Biochemist: What are we starting from, and how does it sit?

The target is a DUF4240 domain-containing protein from Actinomycetes: MTEDEFWALLETCRPSAPDPEADHLAPALTDHLAEGPVPAVTGFAEQLSQALYRLDRREFGEELSADEFLYTRAAVVAAGRAEYERALADPARFRRYAAEYVWAEALLYVPDQAYERLTGETWDRATAHSYESYSHTEGWADVPEEQAAPTDGRADAPESGSDRRPPAPRR

The starting binder is a nanobody: QVQLVESGGGLVRTGGSLRLSCAASGSIDRIRRMKWYRQAPGLQREWIATIYIFGYVKYASSVEGRFTGSRENEETVYLYLNNLEPEDTAVYYCEVFDPPRLEAYWGQGTQVTVSS

Backbone model:
């Protein structure tokens, strides 16, 4: 799946009603991807992880917990390419998503759910980039190591990406 | 399995007020937000409010200033309908979404009827 195809799919599946948390977008994406083929599912996961990775920088996530930052990054992706690019260029625009509790956790489950529907197997693939917070070390180069979250976020299913994840936002 | 029960609907005159409630029960890890929708006869379901776990509320422009959402606890929210008009006549629904399962849960709805 190309980057252009990834963004086009989000627009194709976008509900007509407001859906900033992707509560309806994520099931629609899953239904579409579950028609196959498997490379479309794994390609979607790769593009999603790259988009999240580009936002994994101190200027976006400095004041956020690891899970809040991940869910907020997912919300910016769910908002579409134009808004995503505006948020990349302007950290204040990104931080408004966090301040308004716009968390699109549902988007993170789309590849896992589509893969399981299509194959009958639990997805255990890694993407080239971890979507866990703080895994983009160059984006966090000025953060002292003792203050940073763990940097080993290359798990196949991130802590927030499994069926037992993520925890409620009551931290 | 989550169940949602709306209540508090009824017949009211133009300019009247009602309080709707939605109570969630059953097995769910966390309820991050509860949403209110309404559906008038022959129309599409319309989003009207989102009540977040921290008490923040977003409103559709069509109801802002007249409707007020509040949260009693993680499983129970209210929607106060003030200055009701005949155009507010609809079935009112609440929704809870379960992100790990990508599933929405809906109540059966509560009827609000506003007479002239």
């Amino acid at each position: 799946m190309t980057e252009d195809e990834f963004w086009a799919l989000l627009e194709t599946c976008r509900p007509s009603a407001p859906d900033p948390e992707a509560d309806h977008l994520a099931p629609a994406l899953t239904d579409h991807l579950a028609e196959g083929p498997v490379p479309a599912v794994t390609g979607f996961a790769e593009q999603l992880s790259q988009a999240l990775y580009r936002l994994d920088r101190r200027e976006f996530g400095e004041e956020l917990s690891a899970d809040e930052f991940l869910y907020t990054r997912a919300a910016v992706v769910a908002a579409g390419r134009a808004e995503y690019e505006r948020a990349l260029a302007d950290p204040a625009r990104f931080r408004r998503y966090a301040a308004e509790y716009v968390w699109a956790e549902a988007l993170l489950y789309v590849p896992d759910q589509a893969y399981e529907r299509l194959t009958g197997e639990t997805w255990d693939r890694a993407t080239a980039h971890s979507y866990e917070s703080y895994s983009h070390t160059e984006g966090w180069a000025d953060v002292p190591e003792e203050q940073a979250a763990p940097t080993d976020g290359r798990a196949d299913a991130p802590e927030s990406g499994s069926d037992r994840r993520p925890p409620a936002p009551r931290r | 399995q989550v169940q949602l029960v709306e209540s508090g609907g009824g017949l009211v005159r133009t300019g009247g007020s009602l309080r709707l409630s939605c109570a969630a029960s059953g097995s769910i890890d966390r309820i991050r937000r509860m949403k209110w929708y309404r559906q008038a006869p022959g129309l599409q379901r319309e989003w009207i409010a989102t009540i977040y776990i921290f008490g923040y509320v977003k409103y559709a422009s069509s109801v802002e200033g007249r409707f007020t959402g509040s949260r009693e606890n993680e499983e129970t929210v209210y929607l106060y309908l003030n200055n009701l008009e005949p155009e507010d006549t609809a079935v009112y629904y609440c929704e809870v979404f379960d992100p790990p399962r990508l599933e929405a849960y809906w109540g059966q709805g509560t009827q609000v009827t506003v007479s002239s």

Structural biologist: Every structure and binding effect here is computed rather than measured. Numbering runs sequentially along each chain, with no antibody scheme.

In the binder's CDR1, R33 and K35 form salt bridges with target D23, K35 also with E21, and R32 with E105. In CDR2, binder Y52, F54 and Y56 gather around target Y101, while K58 pairs with target E100. In CDR3, binder F97, P99, P100 and L102 lie across a helical surface that includes target P27, A106 and Y109. This design is our first baseline.

Biochemist: What does K58→S in CDR2 do?

Structural biologist: It ranks far worse. The lysine's salt bridge to target E100 is beyond a short, neutral serine, and the binder can no longer be placed reliably. Length, charge or both probably matter here. We keep the lysine.

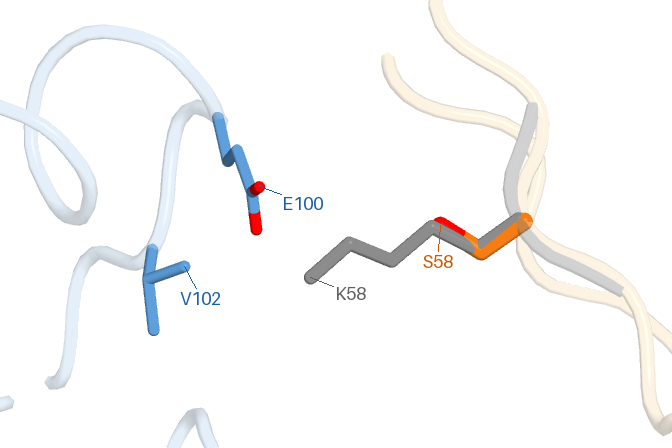
K58→S is overlaid near target E100 and V102, with the old side chain gray, the new one orange and target residues blue. In every panel, a dashed line is a polar contact in that particular model; the discussion ignores those that don't recur across predictions.

Biochemist: And K58→R?

Structural biologist: The ranking is about the same. Arginine only grazes target E100, so that particular salt bridge seems dispensable when the side chain stays long and positive. The baseline stands.

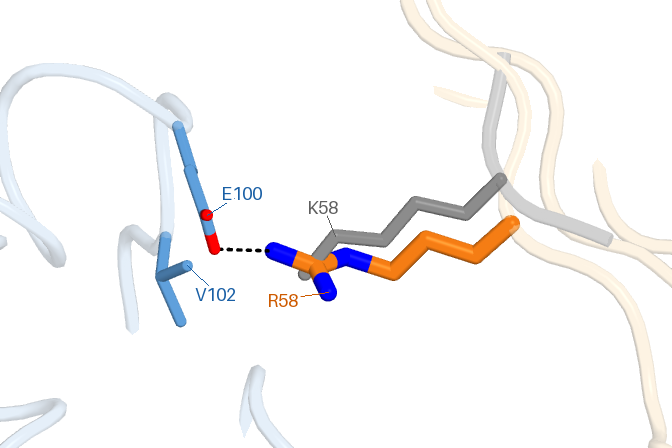
K58→R is shown with target E100 and V102.

Biochemist: What about R30→F + Y52→V, in CDR1 and CDR2?

Structural biologist: The modelled interaction gets stronger. Binder R30 rested against target P167 and A168, whereas phenylalanine finds no lasting partner. Valine at 52 retains the contact with target Y101 but gives up tyrosine's hydrogen bond to E21. Elsewhere, binder K58 and L102 lose some packing. These losses don't explain the gain, and neither substitution can be credited alone. Both enter the baseline.

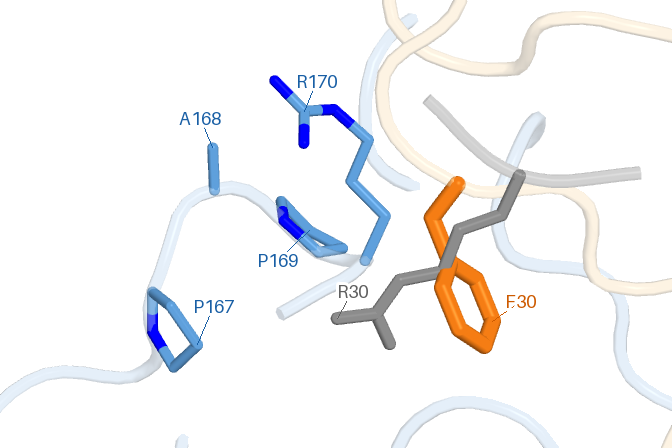
R30→F is shown with target P167, A168, P169 and R170.

Biochemist: How does R32→H in CDR1 fare?

Structural biologist: It ranks about level. In this baseline, the arginine hydrogen-bonds to target Y71, leans on W103 and pairs with E105. Histidine drops the polar links but lies against target W103 and P166, which may compensate. Arginine stays.

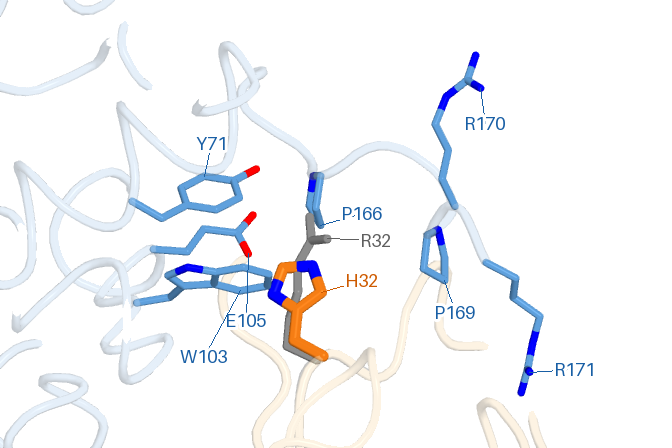
R32→H is shown with target Y71, W103, E105 and P166.

Biochemist: And D29→L in CDR1, with F97→R + P100→E in CDR3?

Structural biologist: That ranks far worse, and no dependable binding arrangement emerges. Binder D29 had no regular partner, but F97 touched target D23, P27 and A106, and P100 lay against Y109. Putting charges on that largely nonpolar surface may be the cost, though the three effects can't be separated. None is kept.

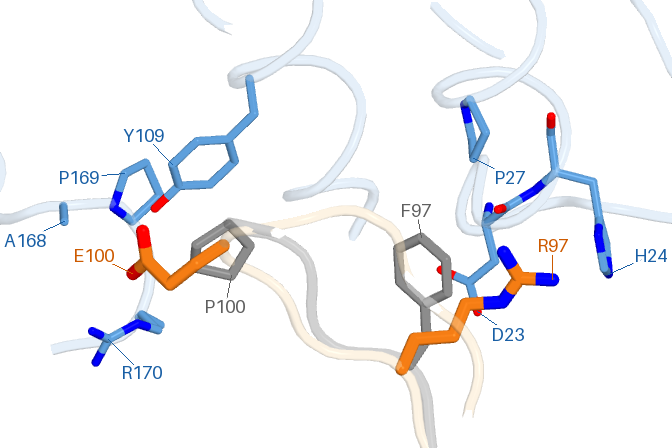
F97→R + P100→E is overlaid near target D23, P27 and Y109.

Biochemist: What happens with F30→V in CDR1 and F97→W + P99→G in CDR3?

Structural biologist: The modelled interaction gets much weaker, and the binder settles differently. The previously unengaged position 30 just brushes target D163. Tryptophan retains target D23 and P27 but loses A106. Binder P99 fitted against target E105, A106 and Y109, while glycine only skims Y109. Losing proline's bulk and rigidity could loosen the loop, though the other substitutions may contribute. The baseline holds.

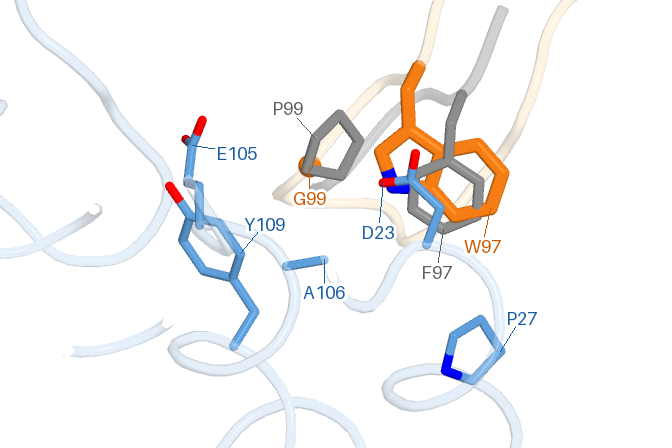
F97→W + P99→G is shown with target D23, P27, E105, A106 and Y109.

Biochemist: How about D29→I + Y56→K + L102→Y, one in each CDR?

Structural biologist: This step ranks far worse, leaving the binder's position uncertain. Binder Y56 had covered target E100 and Y101, and L102 sat among A26, T30, A106 and Q113. Tyrosine's hydroxyl might fit that site poorly, but the new lysine or the loss of the unengaged D29 could equally be responsible. All are dropped.

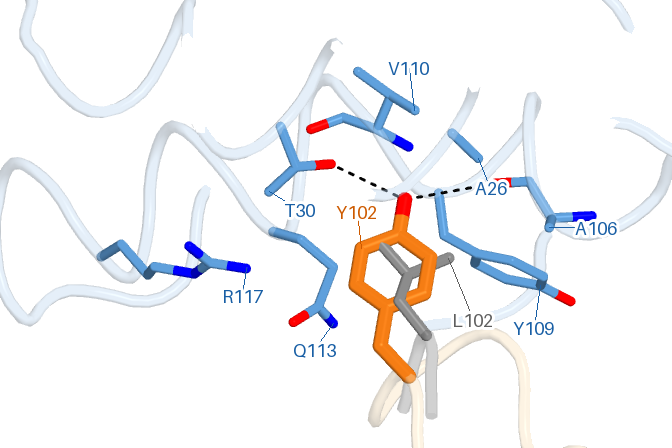
L102→Y is shown with target A26, T30, A106, V110 and Q113.

Biochemist: And P99→I + P100→K in CDR3?

Structural biologist: The pair ranks worse. Isoleucine keeps target E105 and A106 but loses Y109. Lysine preserves position 100's contact with Y109 and its backbone hydrogen bond to target Q113, and binder L102 even gains packing. Replacing both prolines may leave the loop too flexible, so the baseline retains them.

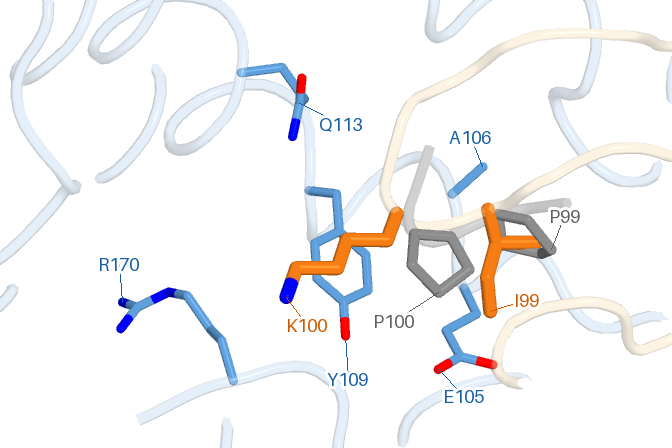
P99→I + P100→K is shown with target E105, A106, Y109 and Q113.

Biochemist: What does P100→W do alone?

Structural biologist: It ranks better. Tryptophan keeps proline's contact with target Y109 and the backbone bond to Q113, and extends to D112 and P169. Its broad ring plausibly covers surface that proline couldn't reach. Binder F54 also gains target E68 and L102 gains P27, while F97 loses A106. This is the new baseline.

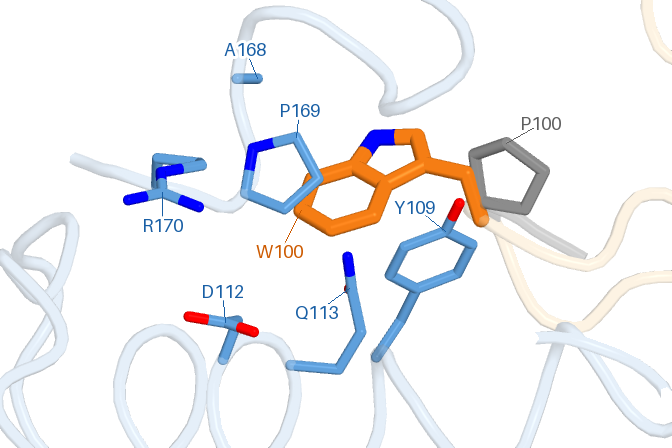
P100→W is shown with target Y109, D112, Q113 and P169.

Biochemist: What about T50→K + Y56→G in CDR2, with L102→F in CDR3?

Structural biologist: Together they strengthen the modelled interaction. Binder T50 had no consistent partner. Lysine there forms a salt bridge with target E21, lies along Y101 and hydrogen-bonds to the backbone of target E100 and Y101. Glycine at 56 surrenders most of tyrosine's contact, perhaps making room. Phenylalanine at 102 keeps leucine's neighbors and adds target V110. Binder R33 also gains a salt bridge to E21, while K35 loses its own to D23. The credit belongs to the set, and all three carry forward.

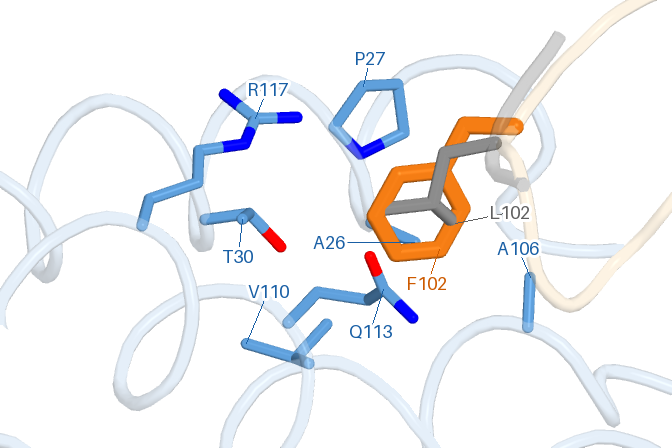
L102→F is shown with target A26, P27, T30, A106, V110 and Q113.

Biochemist: And P99→M in CDR3?

Structural biologist: The ranking hardly moves. Methionine meets the same target residues, E105, A106 and Y109, suggesting that covering this patch matters more than proline's ring itself. The baseline keeps proline.

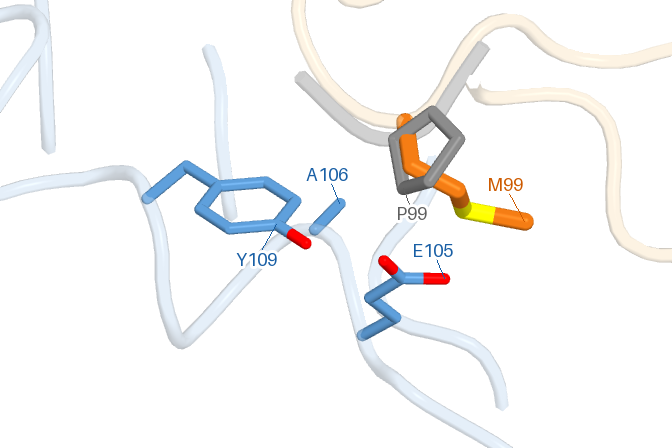
P99→M is shown with target E105, A106 and Y109.

Biochemist: What comes of K50→F in CDR2 plus F97→A in CDR3?

Structural biologist: The modelled interaction weakens, and the binder changes position. Phenylalanine at 50 still touches target Y101 but cannot supply lysine's salt bridge or hydrogen bonds. Alanine at 97 loses target D23, as does binder R33. Either substitution could be undermining the hold on this acidic loop, and neither is kept.

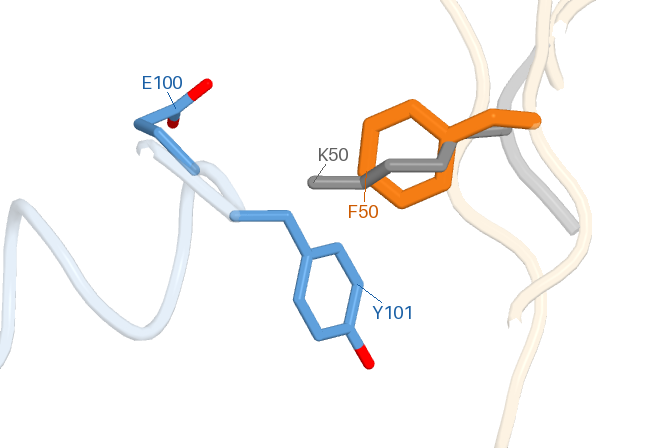
K50→F is shown in an overlay with target E100 and Y101.

Biochemist: And V52→I in CDR2, with R101→E + F102→L in CDR3?

Structural biologist: It ranks worse. Isoleucine touches target Y101 and W103 just as valine did. Binder R101 sat near the like-charged target R165, and glutamate removes that repulsion without finding a partner. Leucine at 102 holds only target P27 and T30, losing A26, A106, V110 and Q113. That thinner packing is a plausible cause, though it isn't isolated. The baseline stays.

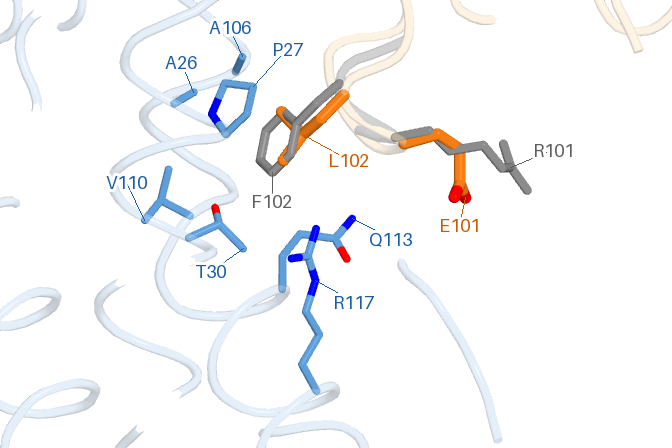
F102→L + R101→E is shown with target A26, P27, T30, A106, V110 and Q113.

Biochemist: How does I31→P in CDR1 do with K50→L + V57→R in CDR2?

Structural biologist: It ranks far worse, with no trustworthy placement on the target. Binder I31 had no persistent contact and V57 only grazed target Y101. Leucine cannot reproduce K50's polar links to target E21 and the nearby backbone, although the proline or arginine could also disturb the loops. Nothing carries forward.

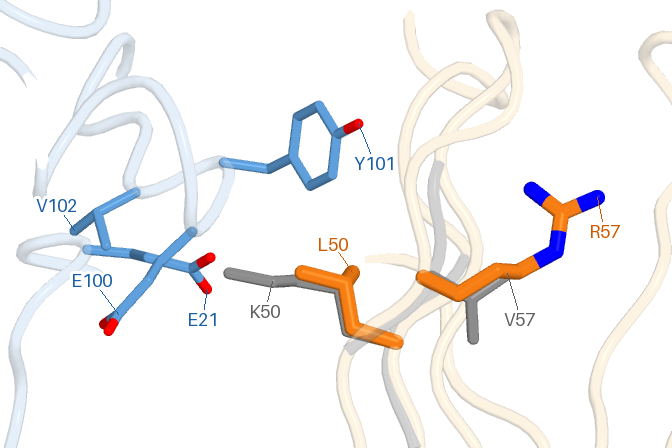
K50→L + V57→R is overlaid near target E21, E100, Y101 and V102.

Biochemist: What about F102→E in CDR3?

Structural biologist: The modelled interaction becomes much weaker. Phenylalanine filled the site lined by target A26, P27, T30, A106, V110 and Q113. Glutamate makes no lasting contact, and the binder moves, with CDR1 and CDR2 losing contacts too. Since this substitution comes alone, it is good evidence that the site disfavors a negative charge, probably because it is mostly nonpolar. Phenylalanine stays.

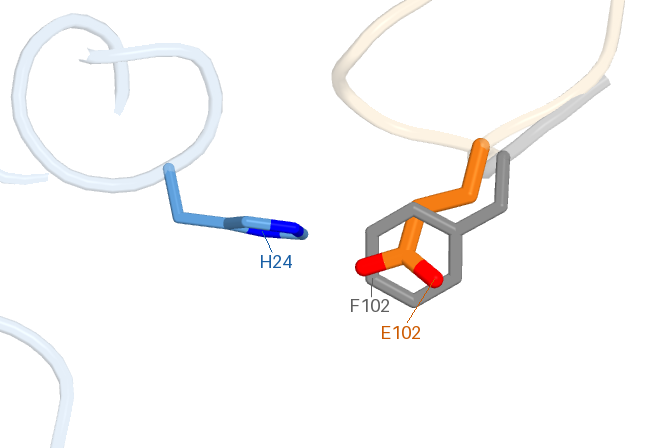
F102→E is shown in an overlay with target H24.

Biochemist: Which design comes out best overall?

Structural biologist: The one carrying R30→F + T50→K + Y52→V + Y56→G + P100→W + L102→F. It ranks far better than the start, and its interface is predicted with confidence.

Its sequence is: QVQLVESGGGLVRTGGSLRLSCAASGSIDFIRRMKWYRQAPGLQREWIAKIVIFGGVKYASSVEGRFTGSRENEETVYLYLNNLEPEDTAVYYCEVFDPWRFEAYWGQGTQVTVSS

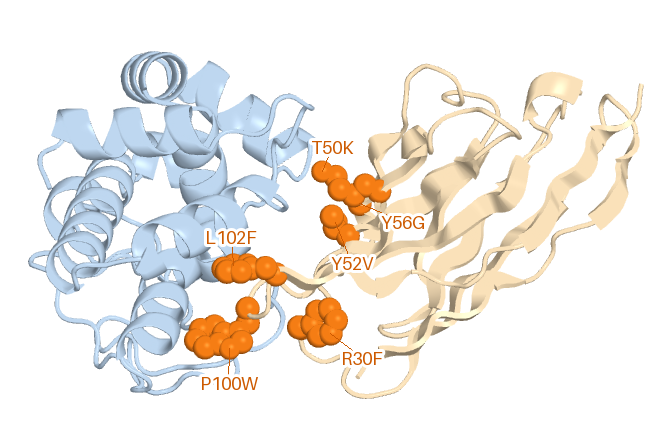
The final complex shows the target in pale blue, the binder in pale orange and the side chains that differ from the start as orange spheres.

Biochemist: So what does this target want from a binder?

Structural biologist: On the helical surface, the predictions favor substantial, largely nonpolar CDR3 side chains. That means phenylalanine at binder 102 among target A26, P27, A106 and V110, tryptophan at 100 against target Y109 and D112, and proline or methionine at 99.

Around target E21, D23 and E100, they favor positive side chains: binder R33, K35 and K50, with lysine or arginine at 58. Binder R32 pairs with target E105, though histidine is tolerated. Binder V52, I53 and F54 provide nonpolar cover for target W103, with V52 also meeting Y101.

The clearest things to avoid are glutamate at binder 102 and serine at 58. Nonpolar replacements for K50, glycine at 99 and replacements for F97 also look unfavorable, but that evidence comes only from combined substitutions.